A nanobody against a putative amidophosphoribosyltransferase from Lewinellaceae

The surface covered by the nanobody was a patch of short strands and loops on a putative amidophosphoribosyltransferase from Lewinellaceae. It offered backbone groups for hydrogen bonding among aromatic, aliphatic and charged side chains. All structures and binding effects described here were predicted by a model, and none was measured.

Target, possibly one domain of the protein: MEVKIACPKCDWEPDGHKHWICDNCSTVFDTFETTGICPSCKKQFKDTECISCTKLSPHLDWYRNLDDWLMEQLAKIRERILADTE

Starting binder: EVQLLESGGGEVQPGGSLRLSCAASGFPFSLYSMSWYRQAPGKQREWVSYINSGGNTAYAESVKGRFTISRDNAKNTLYLQMSSLRAEDTAVYYCAKHEATKDGAILLGGRAVWGQGTLVTVKP

In silico complex, binder last:
């Protein structure tokens, strides 16, 4: 299972281009490259506006399957460690 | 009612200069981020420059070093000083008021209020 990044309201997928400007320092950036952080001043943005539907959604809601992916990674780590100790 | 009225467009020779103005009314101008956009014939509207409420600026790569955005909050006016103009700068230039995004970064080409535009023509 892998993490998918898509608009939670219209399923638009980020294209890797810099579409967002930090309102604190005016740096233009790709908010999905930095997980919502301005690369210059380090301001964390909670929300992200979608270019396709123009709706604002919590930035975390864009990351689909994140909880399931995390649980899968932890299970793999646990298996590796326990195999070493047995 | 939010109103944005651009002026200062006209014809210039290559290498020339123009200063565009945008008179703003109907909102507390000093609290909002503003941009200039432009649209050349047959092309999509493109972002040119941005200024936040604190005076911090950003520019499209194609205009860096040639264009300067500024604002006069006492006069509710946004400016674009254009120099070293080229034929490819020919376009209708639009003033834009960005919507407030409390916890979100500003989206280029996102929600904004637009003026009617002013035509800039750089002769070949």
């Amino acid at each position: 299972m892998e993490v998918k990044i898509a608009c939670p309201k219209c399923d638009w997928e980020p294209d890797g281009h810099k579409h967002w400007i930090c309102d604190n320092c005016s740096t233009v950036f790709d908010t999905f490259e930095t997980t919502g952080i301005c690369p210059s001043c380090k301001k964390q943005f909670k929300d992200t506006e979608c270019i396709s539907c123009t709706k604002l959604s919590p930035h975390l809601d864009w990351y689909r399957n994140l909880d399931d992916w995390l649980m899968e990674q932890l299970a793999k780590i646990r298996e590796r460690i326990l195999a070493d100790t047995e | 009612e939010v109103q944005l009225l651009e002026s200062g467009g006209g014809e210039v020779q290559p290498g020339g200069s123009l200063r565009l103005s945008c008179a703003a009314s109907g909102f507390p101008f000093s609290l909002y981020s503003m941009s200039w956009y432009r649209q050349a014939p047959g092309k999509q509207r493109e972002w040119v420059s941005y200024i936040n409420s604190g005076g911090n600026t950003a520019y499209a790569e194609s205009v860096k070093g040639r264009f300067t955005i500024s604002r006069d909050n006492a006069k509710n006016t946004l400016y674009l000083q254009m120099s070293s103009l080229r034929a490819e700068d020919t376009a209708v230039y639009y003033c834009a008021k960005h919507e407030a995004t409390k916890d979100g970064a500003i989206l280029l080409g996102g929600r904004a209020v637009w003026g009617q535009g002013t035509l800039v023509t750089v002769k070949p």

Residues are numbered sequentially along each chain. The binder's CDR2 loop met target Ile21, Asp23 and Ser26, while its CDR3 loop engaged the target around Trp20 and from Phe45 to Ile51. Every swap was made in the binder, on the best design so far, called the baseline.

Trial 1. Serine in place of Asn56, arginine in place of Asp103 and phenylalanine in place of Ala105 were predicted to weaken binding. Ala105, in CDR3, had rested against target Trp20, Phe29 and Phe45, while the other two made backbone hydrogen bonds. A rigid ring may have crowded that aromatic cluster, but no reliable pose emerged.

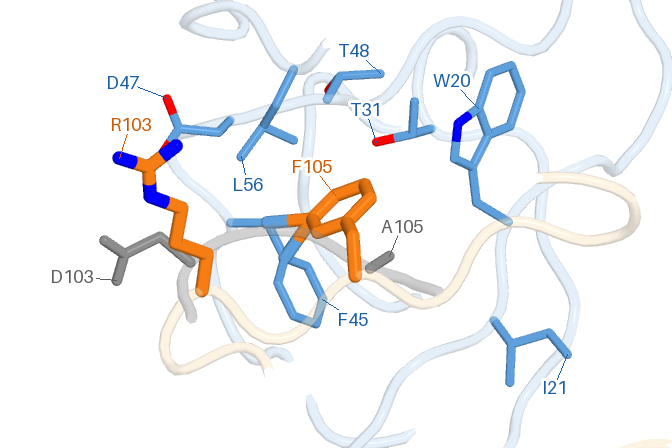
Phenylalanine in place of Ala105 and arginine in place of Asp103, old side chains gray and new orange, with target residues including Trp20 and Phe45 in blue. Each close-up shows one of several predicted models, with close polar atoms joined by dashes; a bond that most other predictions lack is treated as absent in the text.

Trial 2. With phenylalanine in place of Asn52, valine in place of Thr101 and glutamate in place of Leu107, the modelled interaction got much weaker. Asn52 had hydrogen-bonded to the backbone of target Asp23, which a phenyl ring cannot do. Leu107 had lain against target His19, Trp20, Glu49 and Ile51, where an acid might be repelled.

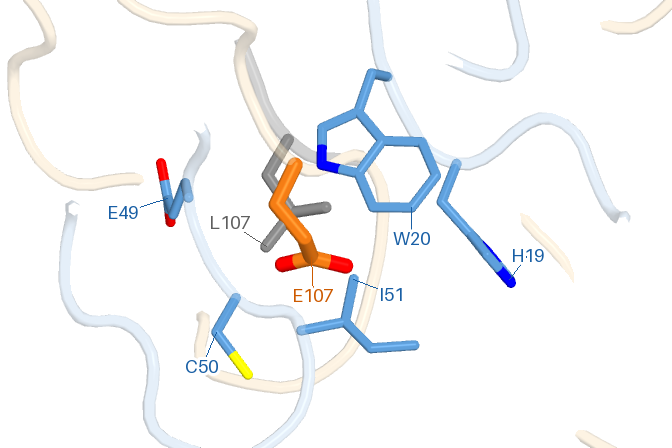
Glutamate in place of Leu107, with target Trp20 and Glu49.

Trial 3. Phenylalanine in place of Tyr50, aspartate in place of Leu107 and threonine in place of Gly110 ranked far lower. Tyr50, in CDR2, had covered target Ile21 and Ser26, and Gly110 had grazed target Glu49. An acid near that glutamate was again a suspect, though the swaps were not separated.

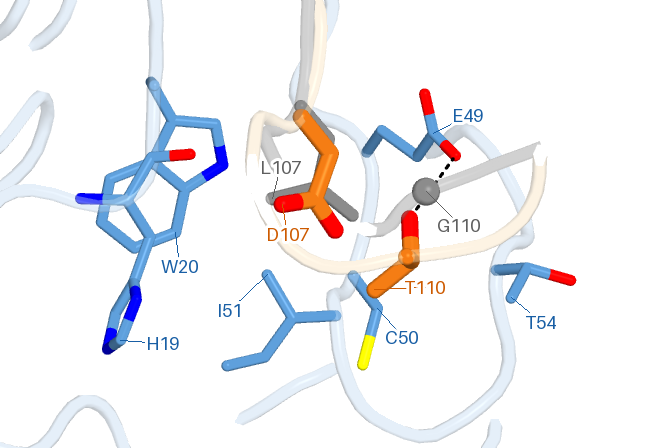
Aspartate in place of Leu107 and threonine in place of Gly110, with target Glu49 and Ile51.

Trial 4. Arginine in place of Asp103, valine in place of Ala105 and glutamine in place of Leu108 left predicted binding about level, and the baseline stayed. The pose shifted: Arg103 bonded through its backbone to target Asp23 instead of Lys46 and Asp47, and Val105 left the aromatic cluster for target Ile21. Gln108 hydrogen-bonded to target His19. Gains apparently offset losses.

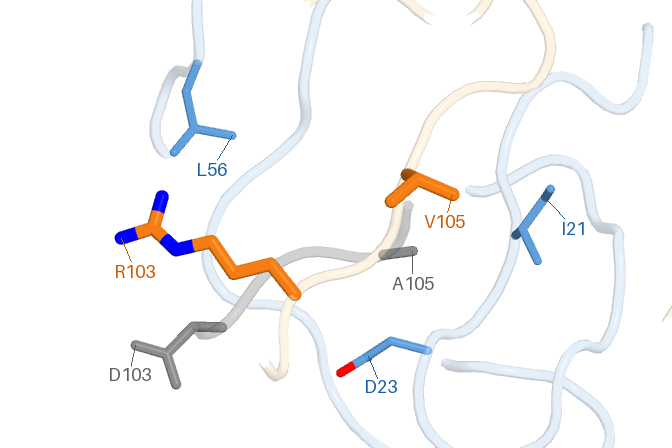
Valine in place of Ala105 and arginine in place of Asp103, with target Ile21, Asp23 and Leu56, the old binder laid onto the new pose.

Trial 5. Serine in place of Ile106 was predicted to impair binding. This CDR3 isoleucine had paired backbone to backbone with target Ile21. Serine keeps those backbone atoms, so the loss may reflect its weaker preference for an extended strand.

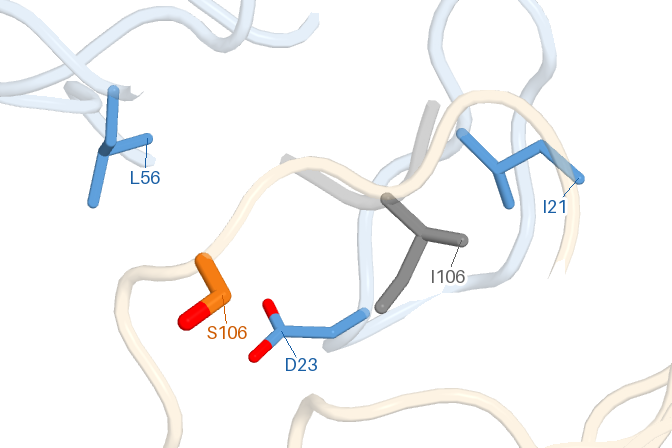
Serine in place of Ile106, laid onto the earlier pose, with target Ile21, Asp23 and Leu56.

Trial 6. Valine in place of Leu107 made the design less likely to bind, by the model. The leucine had touched target His19, Trp20, Glu49 and Ile51. Valine branches closer to the backbone and perhaps fitted awkwardly, though its placement was uncertain.

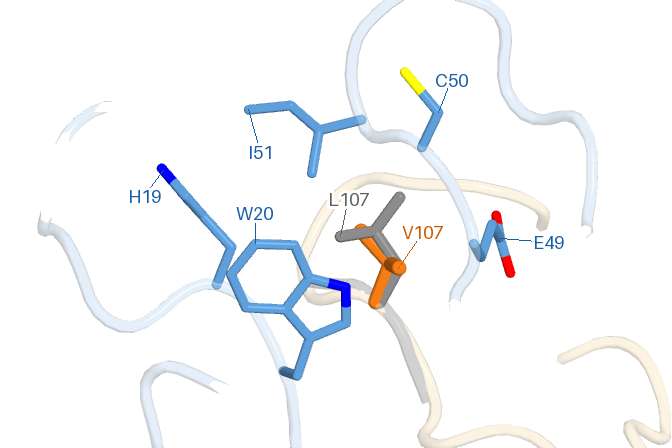
Valine in place of Leu107, with target His19, Trp20 and Ile51.

Trial 7. Asparagine in place of Ala105 was predicted to weaken binding sharply. Alanine's methyl group had faced the target's aromatic cluster. An amide there would probably shed water without finding good hydrogen-bond partners in return.

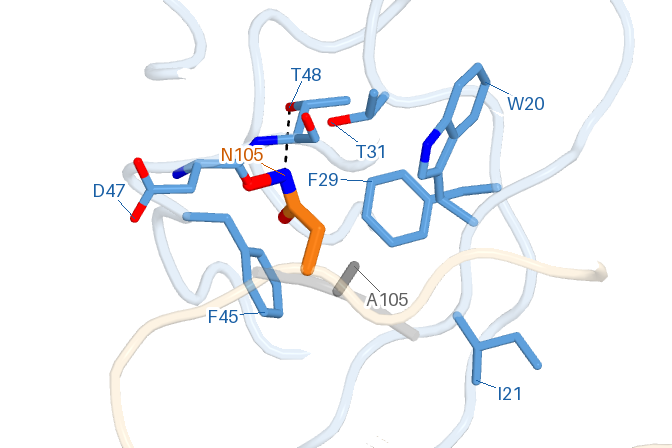
Asparagine in place of Ala105, with target Trp20, Phe29 and Phe45.

Trial 8. Glycine in place of Tyr50, serine in place of Thr57 and valine in place of Leu107 ranked far lower. Glycine removed the ring that had covered target Ile21 and Ser26, whereas Thr57 had only brushed the latter. Lost packing plausibly added to valine's earlier cost.

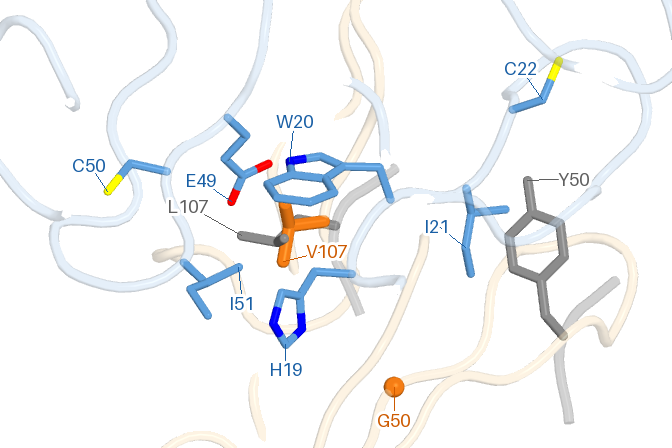
Valine in place of Leu107 and glycine in place of Tyr50, with target Trp20 and Ile21.

Trial 9. Histidine in place of Tyr50, proline in place of Leu107 and alanine in place of Gly110 made the modelled interaction much weaker. The binder residues flanking Leu107 had paired with the backbone of target Ile21 and His19. Proline could have distorted that stretch, although it was not tested alone.

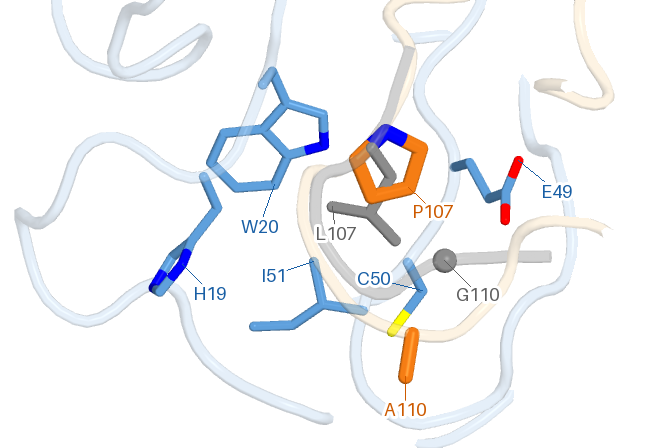
Proline in place of Leu107 and alanine in place of Gly110, with target His19 and Glu49.

Trial 10. Histidine in place of Asn52, methionine in place of Gly104 and asparagine in place of Arg111 were predicted to impair binding. Asn52 and Arg111 had bonded to target Asp23 and Glu49 respectively, and Gly104 had skimmed target Phe45 and Asp47. These contacts did not single out a cause.

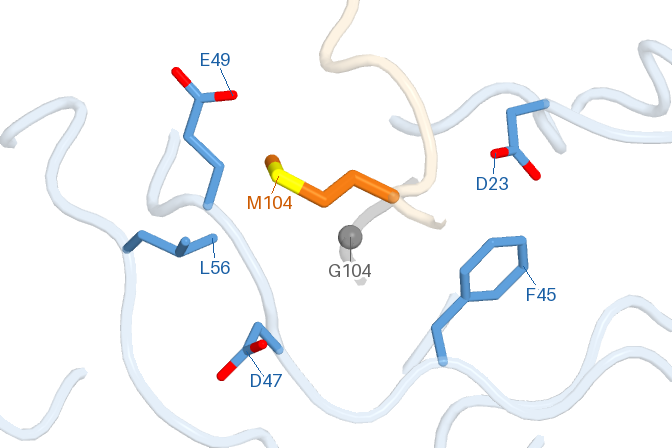
Methionine in place of Gly104, with target Phe45 and Asp47.

Trial 11. Valine in place of Ala105, this time alone, ranked lower. Nonpolar character was evidently not enough for the target's aromatic cluster. Branching beside the backbone may have been the obstacle, but the model gave no dependable pose.

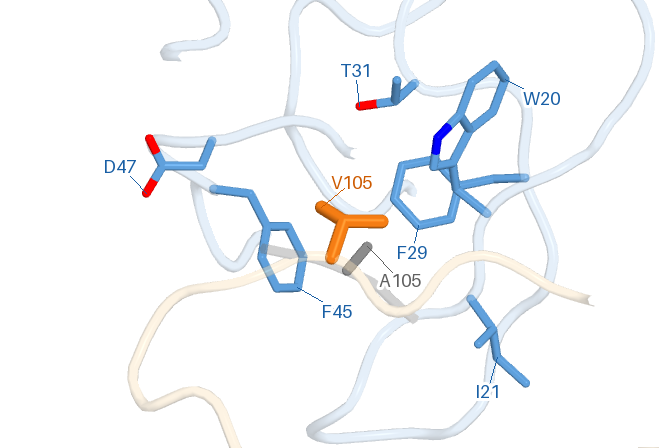
Valine in place of Ala105, with target Trp20, Phe29 and Phe45.

Trial 12. With leucine in place of Ala105, arginine in place of Ile106 and valine in place of Leu107, the modelled interaction got weaker. This CDR3 stretch had run along target Trp20 and Ile21. The valine had already been costly alone, leaving the other swaps' effects unknown.

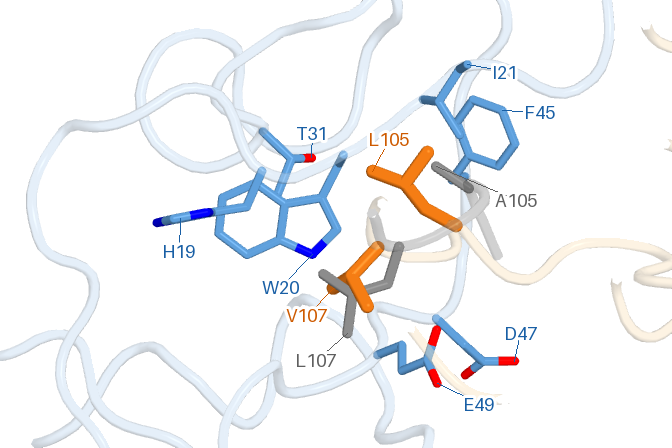
Leucine in place of Ala105 and valine in place of Leu107, with target Trp20 and Phe45.

Trial 13. Valine in place of Tyr50, tyrosine in place of Asn52 and leucine in place of Ile106 made binding much less likely, by the model. Tyr50 and Ile106 had both met target Ile21, and Asn52 had bonded to target Asp23. Disturbing these neighbouring contacts together may have loosened both loops.

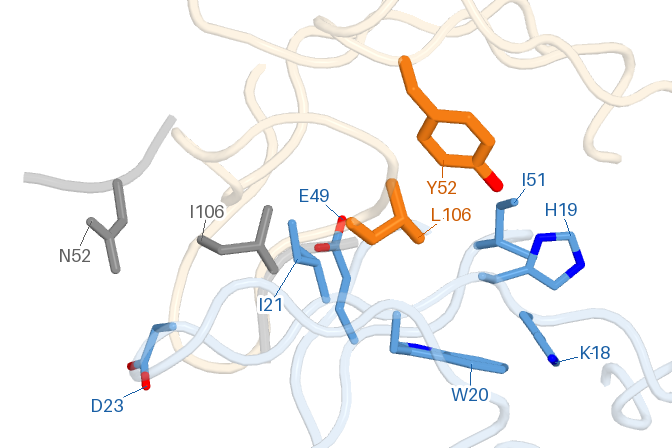
Leucine in place of Ile106 and tyrosine in place of Asn52, with target Ile21 and Asp23.

Trial 14. Leucine in place of Ala105, alone, was predicted to strengthen binding greatly and entered the baseline. Like alanine, it met target Trp20, Phe29 and Phe45. Being longer, flexible and branched farther out than valine, it probably filled the cluster better. Nearby, binder Asp103 traded its backbone pairing with target Lys46 and Asp47 for other contacts with target Lys43, Phe45 and Lys46.

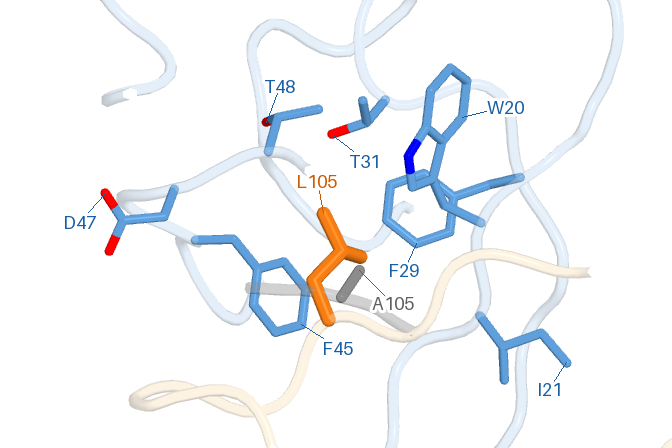
Leucine in place of Ala105, with target Trp20, Phe29 and Phe45.

Trial 15. Serine in place of Gly104, tyrosine in place of Leu105 and methionine in place of Leu107 ranked far below the new baseline. There, Gly104 had paired with the backbone of target Asp23. Serine may have restricted the loop, or tyrosine may have overfilled the aromatic cluster.

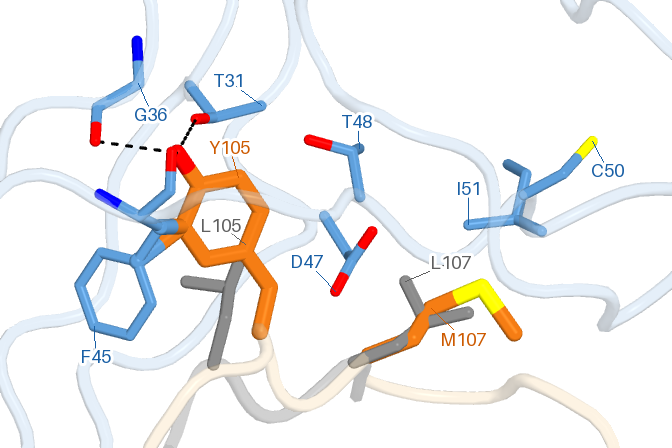
Tyrosine in place of Leu105 and methionine in place of Leu107, with target Phe45 and Ile51.

Trial 16. Serine in place of Ile106, now beside Leu105, was predicted to impair binding severely. The isoleucine had still paired with target Ile21. This second loss suggested that its side chain helped hold the backbone in position.

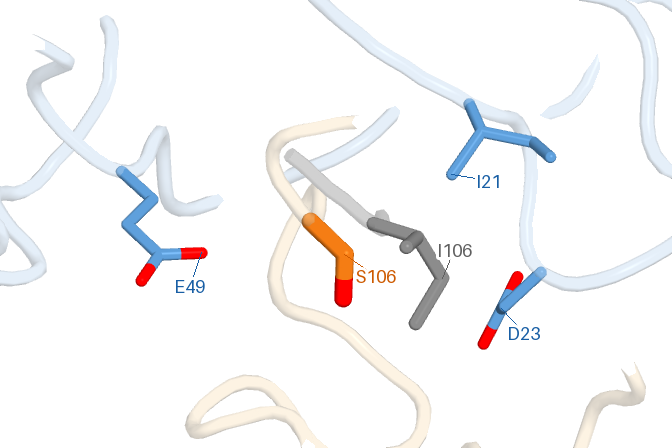
Serine in place of Ile106, with target Ile21, Asp23 and Glu49.

Trial 17. With tyrosine in place of Thr101, alanine in place of Leu107 and asparagine in place of Gly109, the modelled interaction got stronger, and all three were kept. Neither Thr101 nor Gly109 had made steady contact. Tyr101 now hydrogen-bonded to target Glu49 and lay against it and target Leu56, while Asn109 grazed target Ile51 and Thr54. Ala107 gave up leucine's wider packing but still touched target Glu49 and gained a backbone hydrogen bond to it. Binder Asp103 regained its original backbone pairing. No single swap could be credited.

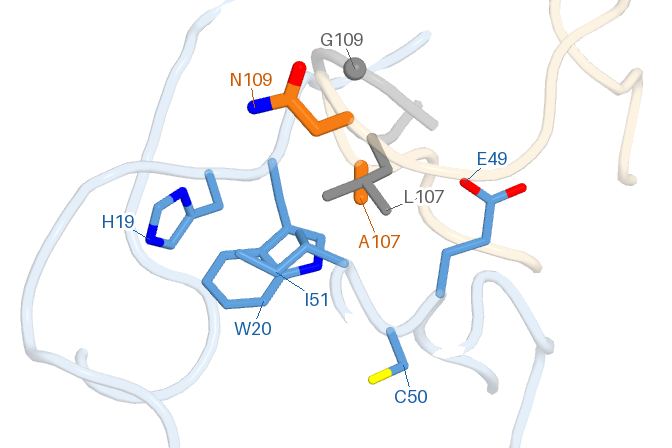
Alanine in place of Leu107 and asparagine in place of Gly109, with target Glu49 and Ile51.

Trial 18. Serine in place of Asp103, arginine in place of Gly104 and alanine in place of Gly110 were predicted to weaken binding greatly. Asp103 had formed a salt bridge with target Lys46, which serine cannot make. Both glycines had touched the target only lightly, but may have allowed the loop to turn.

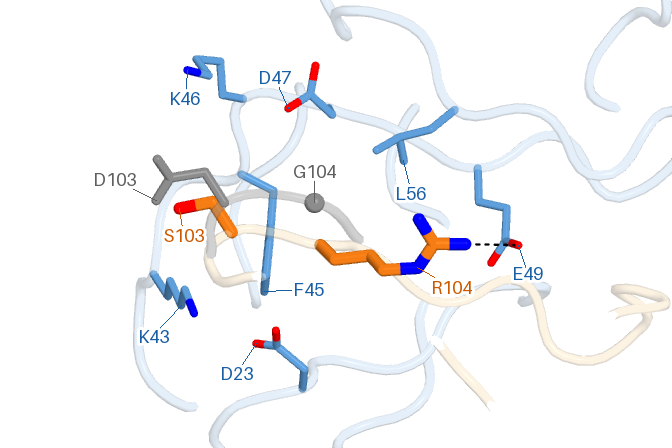
Serine in place of Asp103 and arginine in place of Gly104, with target Lys46 and Asp47.

The best design came from trial 17, carried Tyr101, Leu105, Ala107 and Asn109, and ranked far higher than the start.

Final binder: EVQLLESGGGEVQPGGSLRLSCAASGFPFSLYSMSWYRQAPGKQREWVSYINSGGNTAYAESVKGRFTISRDNAKNTLYLQMSSLRAEDTAVYYCAKHEAYKDGLIALNGRAVWGQGTLVTVKP

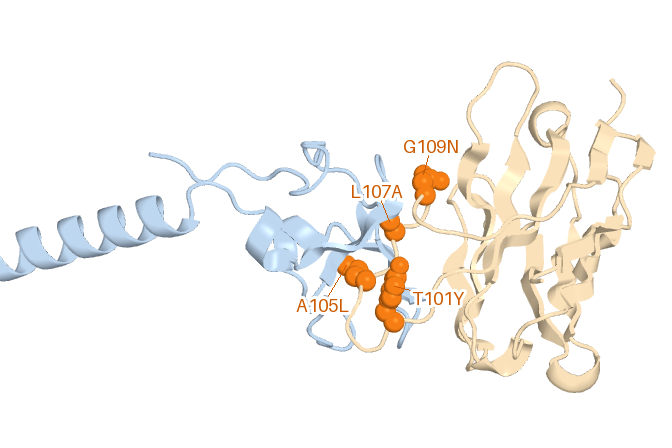
The final complex, target pale blue and binder pale orange, with side chains that differ from the start as orange spheres.

The predictions favored a CDR3 that paired its backbone with the target's, through binder positions 103, 105, 106 and 108. The clearest side-chain preferences were leucine at 105, against target Trp20, Phe29, Thr31 and Phe45, and isoleucine over serine at 106. Tyrosine at 101, alanine at 107 and asparagine at 109 were favored as a set around target Glu49. The binder also kept Asp103 opposite target Lys46, Tyr50 and Leu108 against target Ile21, and Asn52 and Asn56 as hydrogen-bond partners, though none was varied alone.

The predictions disfavored asparagine or valine at binder position 105 and valine at 107. With less certainty, because the swaps came in groups, they also argued against aromatic rings at 105, acids or proline at 107, and replacing the glycines at 104 and 110.